User: The target is a DUF4494 domain-containing protein: MKEWFSGIVRGKTTDSRGKDKKVRHLFIVDATGFTEAENVLVADKFPVYKEPKVISLKREAIEAVYDECDTESAVWWKVVIGLEWLDVKGRTKVSKCTYMVSSETAGDVKDVINKCMQGSVRDWKILKIEATQVREIIVHKEKHNDELR

The starting design is a 64-residue minibinder: SRRAEREARRLYAEILLAAPTEEELRRLLRENGVSPEASAELIEYWRWLRGRIARKERGLPPDQ

Backbone model:
């Protein structure tokens, strides 16, 4: 079973003058555990970095990832959704779910969320839309499925 | 496109993680049509990556 992990990769990039400099970049990856997440991050960053090192790695409670936009201006947005429900005493409770959406603007993010939430039986509202520094979300498929999506 | 570039890197990562020997790595690179220039860089990276994985499996710092 795959879970979502966020990781910071530190490495060296070579600028146009041939000088190396250290950079730190944030990524998200699906993986079965911390070991796989780290290995995938390091392998996937060829040839982006010399000597990549994963300096931070954590589980992320992400409900879904919507890779909707691949333009140069696209950014990964973190979206927090509040889902309303009533407890046994009739009190209103809110559960939070986090989504990641690629998009150029916050307005486009709202459109994606509205579309994805159309079938929701629970009242919901967007609590937060936040641009992130996530450079890439890496999804690796299992090799022996014939589902090519 | 950016999506196509991400898919190519994903393929490279799958090859790097799947190959148990340099001989198998070279075969996978050839079968996937990887250019000679890219293959040379991938092989050097693979050697570094395998050392890192081995150190992790032994409980040592992987980036040493």
């Amino acid at each position: 079973m795959k879970e979502w992990f966020s990781g910071i990769v530190r490495g060296k990039t070579t600028d146009s003058r041939g000088k190396d400099k250290k950079v730190r970049h944030l990524f998200i990856v699906d993986a079965t555990g911390f070991t796989e997440a780290e290995n995938v991050l390091v392998a996937d960053k060829f040839p982006v970095y010399k000597e990549p090192k994963v300096i931070s790695l954590k589980r992320e409670a992400i409900e879904a990832v919507y890779d909707e936009c691949d333009t140069e201006s696209a950014v990964w947005w973190k979206v927090v959704i509040g889902l309303e429900w009533l407890d046994v005493k009739g009190r209103t409770k809110v559960s939070k779910c986090t989504y990641m959406v690629s998009s150029e603007t916050a307005g486009d993010v709202k459109d994606v969320i509205n579309k994805c939430m159309q079938g929701s039986v629970r009242d919901w509202k967007i609590l937060k839309i936040e641009a992130t520094q996530v450079r890439e979300i890496i999804v690796h498929k299992e090799k022996h499925n014939d589902e090519l999506r | 496109s950016r999506r196509a570039e991400r898919e190519a890197r994903r393929l490279y990562a799958e090859i790097l993680l799947a190959a148990p020997t340099e001989e198998e790595l070279r075969r996978l690179l050839r079968e996937n049509g990887v250019s000679p220039e890219a293959s040379a860089e991938l092989i050097e990276y693979w050697r570094w990556l395998r050392g890192r994985i081995a150190r992790k499996e032994r409980g040592l710092p992987p980036d040493q």

Reply: Every structure and outcome here comes from computational prediction of the interface, not from measurement.

User: What does Lys56 to Arg do in the binder's third helix?

Reply: It ranks about the same, so the starting sequence remains the working design. Both side chains lie against the target's Glu38 and form a salt bridge with it, though only lysine hydrogen-bonds to Asn39. Either positive group seems to serve.

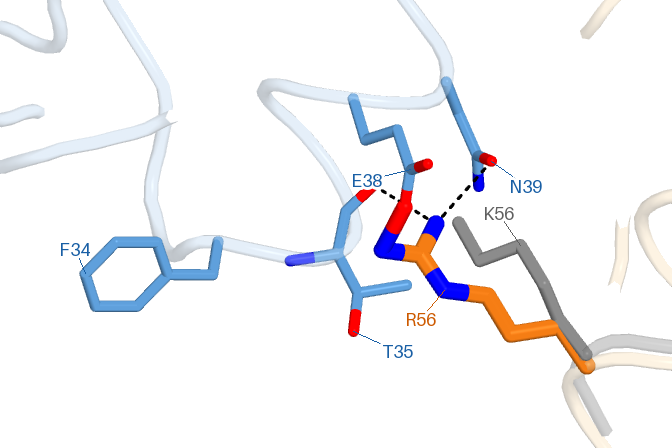
Lys56 to Arg near target Glu38 and Asn39, with the old side chain gray, the new one orange and target residues blue. Only one of the repeated predictions is pictured each time, with dashes for its possible hydrogen bonds; the text goes by what most predictions agree on, which may be fewer bonds.

User: And Tyr45 to Lys, in the same helix?

Reply: The ranking is essentially unchanged, and tyrosine stays. Its ring rests on the target's Phe46, and it hydrogen-bonds to the Val42 backbone, whereas lysine leans on Pro47. Binder Arg2, Trp48 and Lys56 also lose contacts, so the tie has no clear structural explanation.

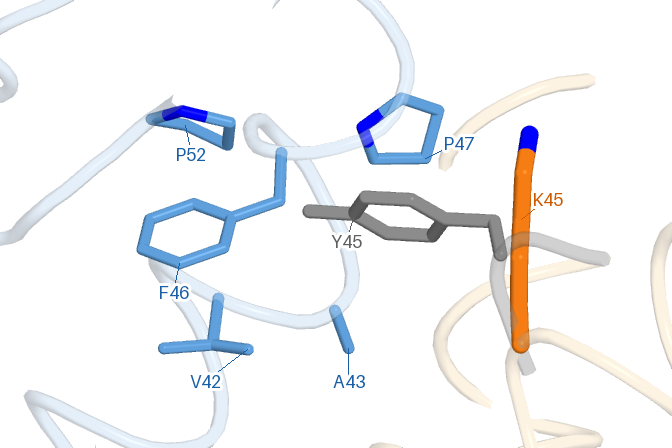
Tyr45 to Lys, with target Val42, Phe46 and Pro47.

User: What about Arg6 to Phe in the first helix, together with Lys56 to Gly?

Reply: That variant ranks lower and is dropped. Arg6 had a salt bridge to the target's Asp67, and Lys56 had one to Glu38. Removing both charges may be the cost, but the variant cannot be placed reliably on the target, and neither mutation can be blamed alone.

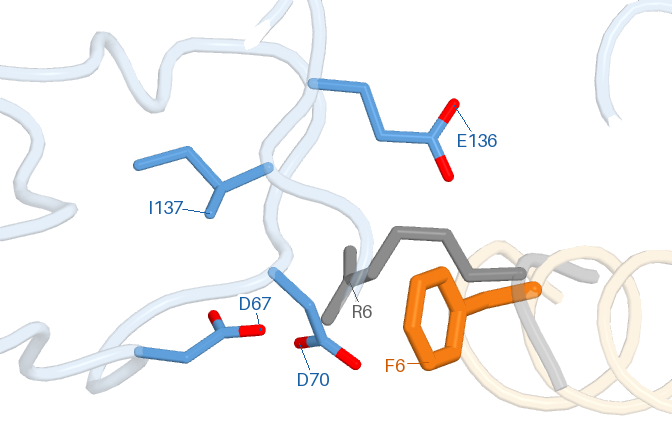
Arg6 to Phe, overlaid on the earlier design's pose near target Asp67 and Glu136.

User: How does Pro20 to Lys fare, in the loop after the first helix?

Reply: It ranks higher and becomes the working design. Neither residue touches the target consistently, so contacts do not explain the gain. Lysine might relax the loop or add favorable charge, but that is conjecture.

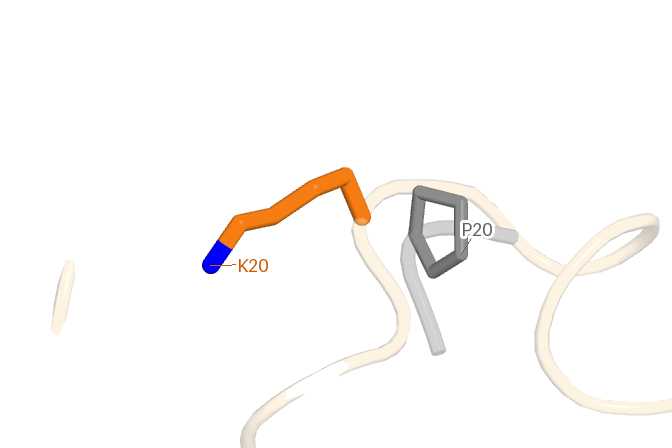
Pro20 to Lys, with no target residue near enough to draw.

User: With Lys20 in place, what does Lys56 to Arg do?

Reply: Again the two rank about level, and Lys56 is retained. Arginine preserves the salt bridge to the target's Glu38, without lysine's close packing there or its hydrogen bond to Asn39. This suggests that the charge pairing matters more than those details.

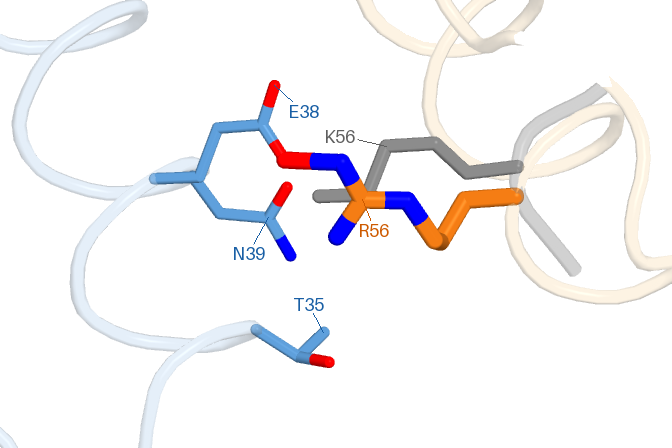
Lys56 to Arg beside target Thr35, Glu38 and Asn39.

User: What happens with Ile53 to Arg, in the third helix?

Reply: The variant ranks far lower, so isoleucine stays. Ile53 only grazes the target's Asn39, yet with arginine the prediction finds no dependable arrangement of the complex. A long, charged side chain may disturb packing that supports the helix, although there are no reliable new contacts to judge by.

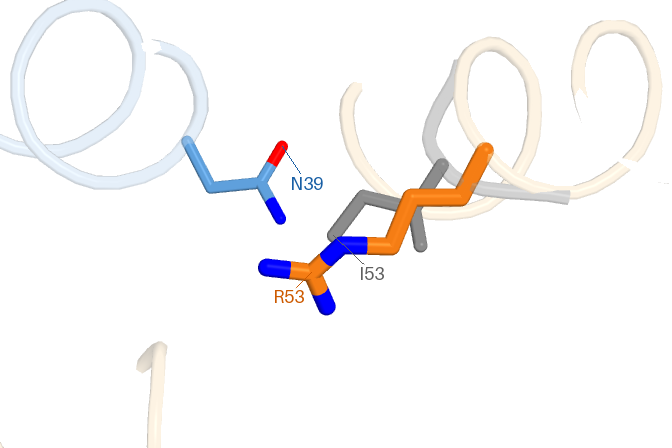
Ile53 to Arg, superimposed on the earlier design's pose beside target Asn39.

User: And next door, Arg52 to Ala?

Reply: This ranks lower and is set aside. Arginine forms a salt bridge with the target's Glu38 and covers Val42, while alanine makes no lasting contact. Binder Lys56 also loses its hydrogen bond to target Asn39. A methyl group is probably too short to reach this surface.

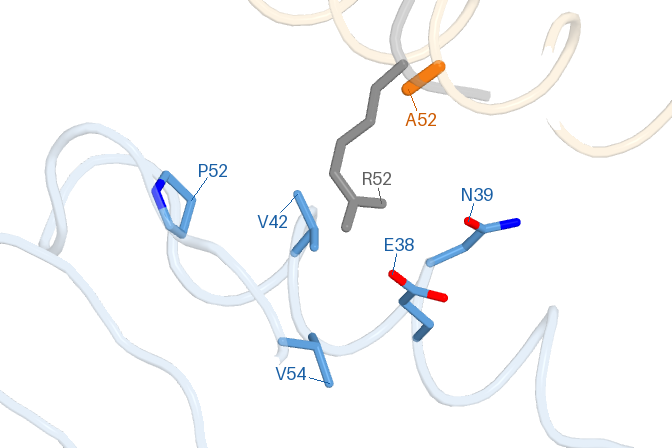
Arg52 to Ala, with target Glu38, Asn39 and Val42.

User: What about Arg52 to Trp?

Reply: Tryptophan ranks higher and joins the working design. It gives up the salt bridge but lays its broad ring against the target's Glu38 and Val42. Taken with the alanine result, this suggests that the position needs enough bulk to cover the patch and can do without a charge.

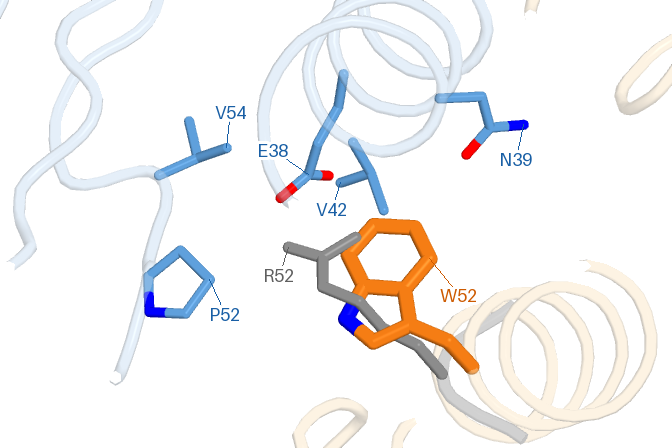
Arg52 to Trp, with target Glu38, Asn39 and Val42.

User: How does Tyr45 to Phe compare?

Reply: It ranks far higher and is carried forward. In the working design, tyrosine contacts the target's Pro47 and hydrogen-bonds to the Val42 backbone. Without the hydroxyl, the ring nestles among Ala43, Phe46 and Pro47. This patch seems to prefer a wholly nonpolar side chain, which would also fit the earlier tie between tyrosine and lysine, since both have polar tips that are costly to bury.

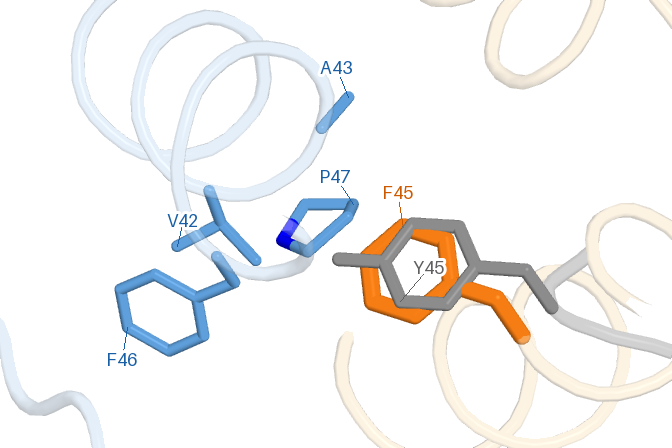
Tyr45 to Phe among target Val42, Ala43, Phe46 and Pro47.

User: What comes of Arg9 to Gln in the first helix, plus Leu60 to Glu in the tail?

Reply: The pair ranks higher, and both are kept. Arg9 formed a salt bridge with the target's Glu136 but sat near the like-charged Lys45. Glutamine hydrogen-bonds to that lysine instead. Position 60 has no regular contact either way, while binder Arg2 loses touch with target Thr71 and binder Arg3 loses its bridge to Asp67. Relief of repulsion is plausible, but the two mutations cannot be separated.

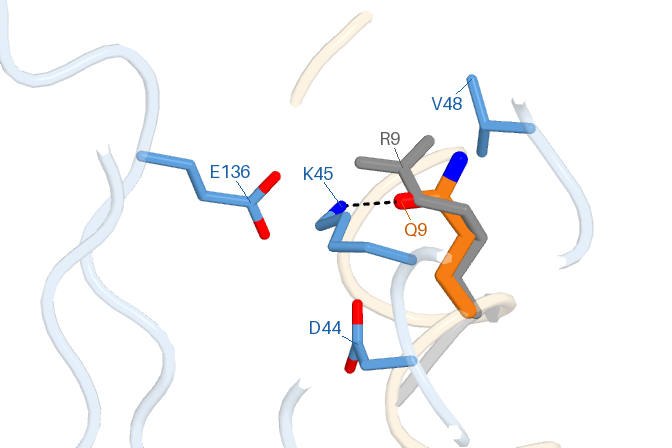
Arg9 to Gln near target Asp44, Lys45 and Glu136.

User: And Asp63 to Asn, further along the tail?

Reply: Asparagine ranks lower, so aspartate remains. Neither holds a contact with the target here. Binder Arg10 loses a hydrogen bond to the backbone of target Val139, but the contacts do not show why removing a charge in the tail would do that.

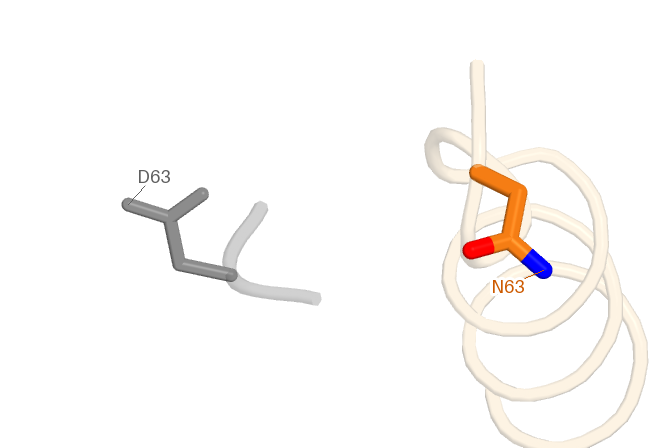
Asp63 to Asn, with the old binder overlaid on the new pose and no target residue close enough to show.

User: What does Leu49 to Val do in the third helix?

Reply: It ranks far lower and is rejected. Leucine lightly brushes the target's Val42 and Ala43, and valine reaches only Val42. That small difference hardly accounts for the drop. Valine is shorter and less suited to helices, so it may give poorer support to the binder's neighboring aromatic residues.

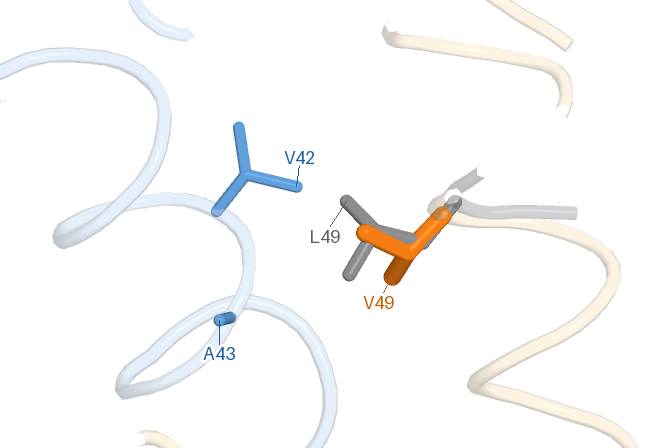
Leu49 to Val opposite target Val42 and Ala43.

User: How about Arg2 to Lys, at the start of the first helix?

Reply: The result is a lower rank, and Arg2 stays. Arginine sits against the target's Glu72, which lysine only skims, and the bond from binder Arg10 to target Val139 disappears. Since the charge is unchanged, arginine's reach and broad tip may be what matters.

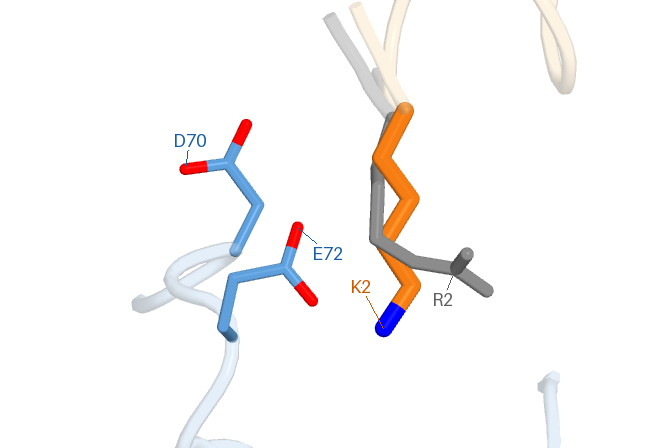
Arg2 to Lys, with target Asp70 and Glu72.

User: What if Glu24 to Gln, in the second helix, is combined with Leu49 to Ala?

Reply: Together they rank far lower, and neither is adopted. Position 24 has no persistent contact in either form, and alanine loses leucine's light touch on target Val42 and Ala43. Binder Phe45 also parts from Ala43, Trp48 from Val42, and Arg10 from Val139. The valine result makes shortening Leu49 the likelier cause, though Gln24 may contribute.

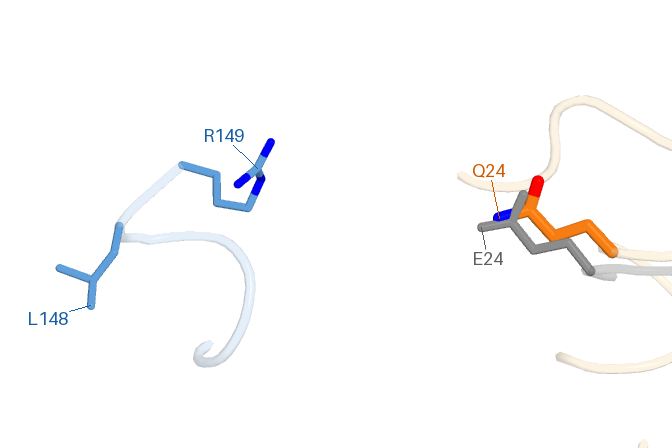
Glu24 to Gln, with target Leu148 and Arg149.

User: And Arg27 to Asn in the second helix, with Trp48 to Phe in the third?

Reply: This combination ranks lower, leaving the working design as it is. Tryptophan spans the target's Val42 and Phe46, but the smaller ring meets only Phe46. Neither residue at 27 engages the target steadily. Reduced nonpolar coverage is a reasonable guess, although the ring change is not tested alone.

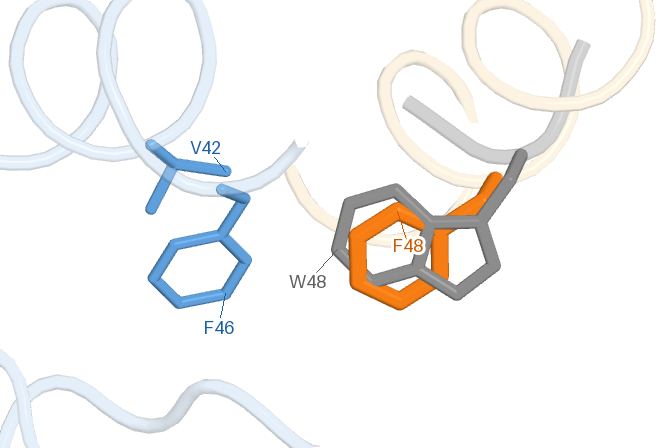
Trp48 to Phe beside target Val42 and Phe46.

User: What about Gln9 to Ile, along with Leu28 to Tyr in the second helix?

Reply: They rank lower and are left out. Isoleucine cannot make glutamine's hydrogen bond to target Lys45 and just brushes Asp44. Tyrosine grazes target Leu148, where leucine had no stable contact. Binder Arg3 regains its bridge to Asp67, while Arg10 loses its bond to Val139. Position 9 may prefer a polar side chain, but the second mutation clouds that reading.

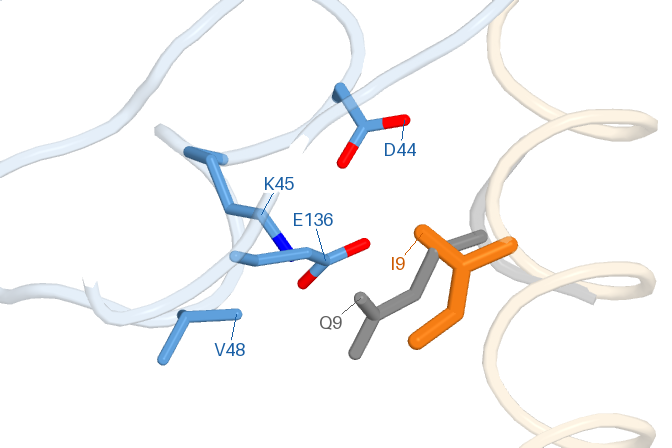
Gln9 to Ile near target Asp44, Lys45 and Glu136.

User: How does Ala13 to Arg do, in the first helix?

Reply: It ranks far lower, so alanine is kept. Alanine fits against the target's Ala43 and Asp44. Arginine gains a salt bridge to Asp44 and reaches Ile138, but leaves Ala43. Along the same helix, binder Arg3, Arg6 and Gln9 lose contacts with target Asp70, Glu136 and Lys45, respectively. The added bulk probably displaces the helix, outweighing the new charge pair.

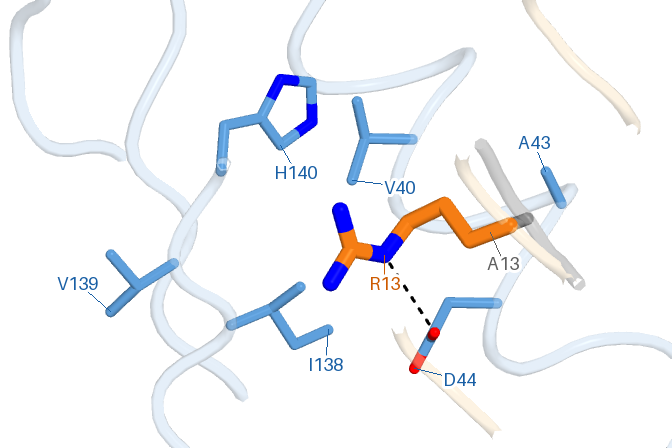
Ala13 to Arg, with target Ala43, Asp44 and Ile138.

User: What follows from Ala8 to Arg, Glu31 to Arg and Gly33 to Asp together?

Reply: The variant ranks higher, and all three enter the working design. Arg31, in the second helix, rests against the target's Arg149, whereas glutamate had no consistent partner. Position 8 in the first helix and position 33 in a loop make no sustained contact before or after, and binder Arg10 loses its bond to target Val139. Arginines can stack despite their like charges, which might help, but no single mutation can be credited.

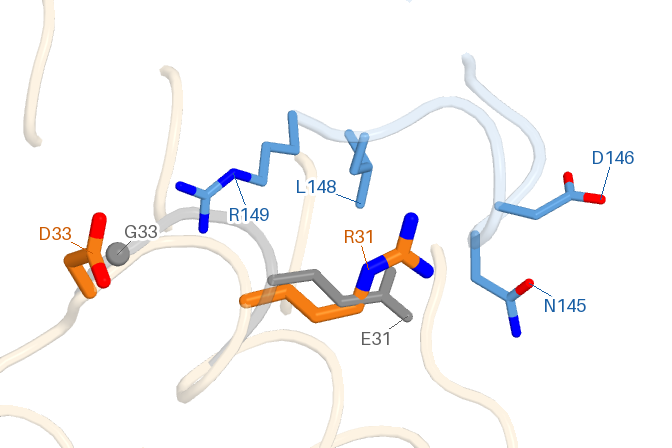
Glu31 to Arg and Gly33 to Asp, with target Asp146, Leu148 and Arg149.

User: And Arg3 to Phe, in the first helix?

Reply: Phenylalanine ranks far lower and is discarded. It still lies against the target's Asp70 but cannot form arginine's salt bridge. Binder Arg2 also loses its hydrogen bond to the backbone of target Glu72, although Arg10 picks up a contact with target His140. This acidic loop appears to need a positive partner more than a bulky one.

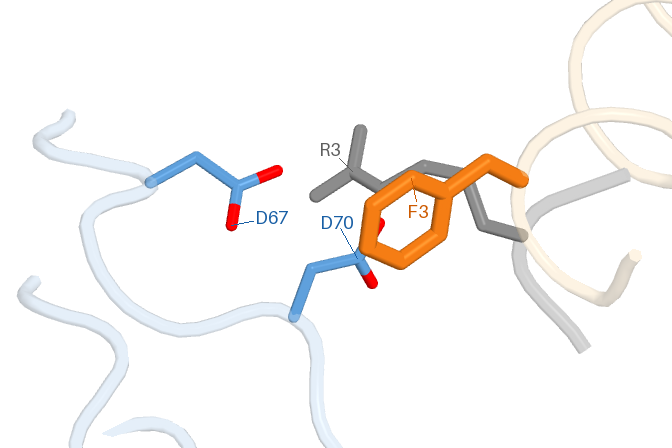
Arg3 to Phe beside target Asp67 and Asp70.

User: Which design ranks highest overall?

Reply: It is the one carrying Ala8 to Arg, Arg9 to Gln, Pro20 to Lys, Glu31 to Arg, Gly33 to Asp, Tyr45 to Phe, Arg52 to Trp and Leu60 to Glu. It ranks far higher than the start, and its interface is predicted with confidence.

Its sequence is: SRRAERERQRLYAEILLAAKTEEELRRLLRRNDVSPEASAELIEFWRWLRGWIARKERGEPPDQ

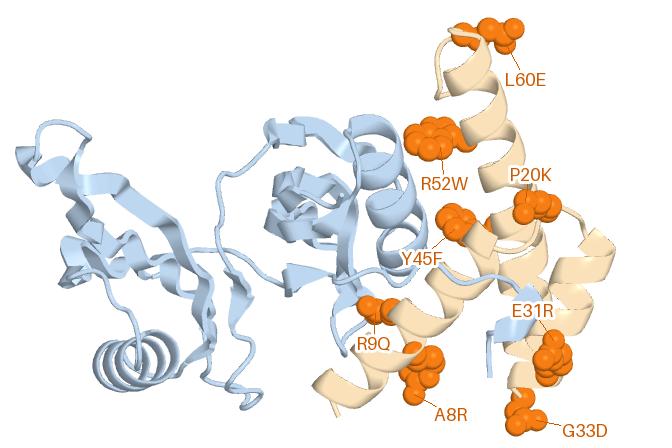
The whole final complex, with the target pale blue, the binder pale orange and side chains that differ from the start as orange spheres.

User: What does this target want from a binder?

Reply: The predictions favor nonpolar coverage of the target's helical surface from Glu38 to Pro47. On the binder, that means Phe45 without a hydroxyl, large rings at 48 and 52, and a small residue at 13. Leu17 covers the same surface, though it is untested.

Around that patch, they favor complementary polar groups: binder Arg2 and Arg3 at target Glu72 and Asp70, lysine or arginine at 56 facing Glu38, and probably a neutral hydrogen-bonding residue at 9 beside Lys45. In the final model, binder Arg6 and Arg10 also pair with target Glu136, and Arg10 with Asp44.

The predictions argue against crowding position 13, shortening Leu49, putting arginine at 53 or trading the charge at 3 for a ring. Leu49 and Ile53 appear worth preserving even where their contact with the target looks light.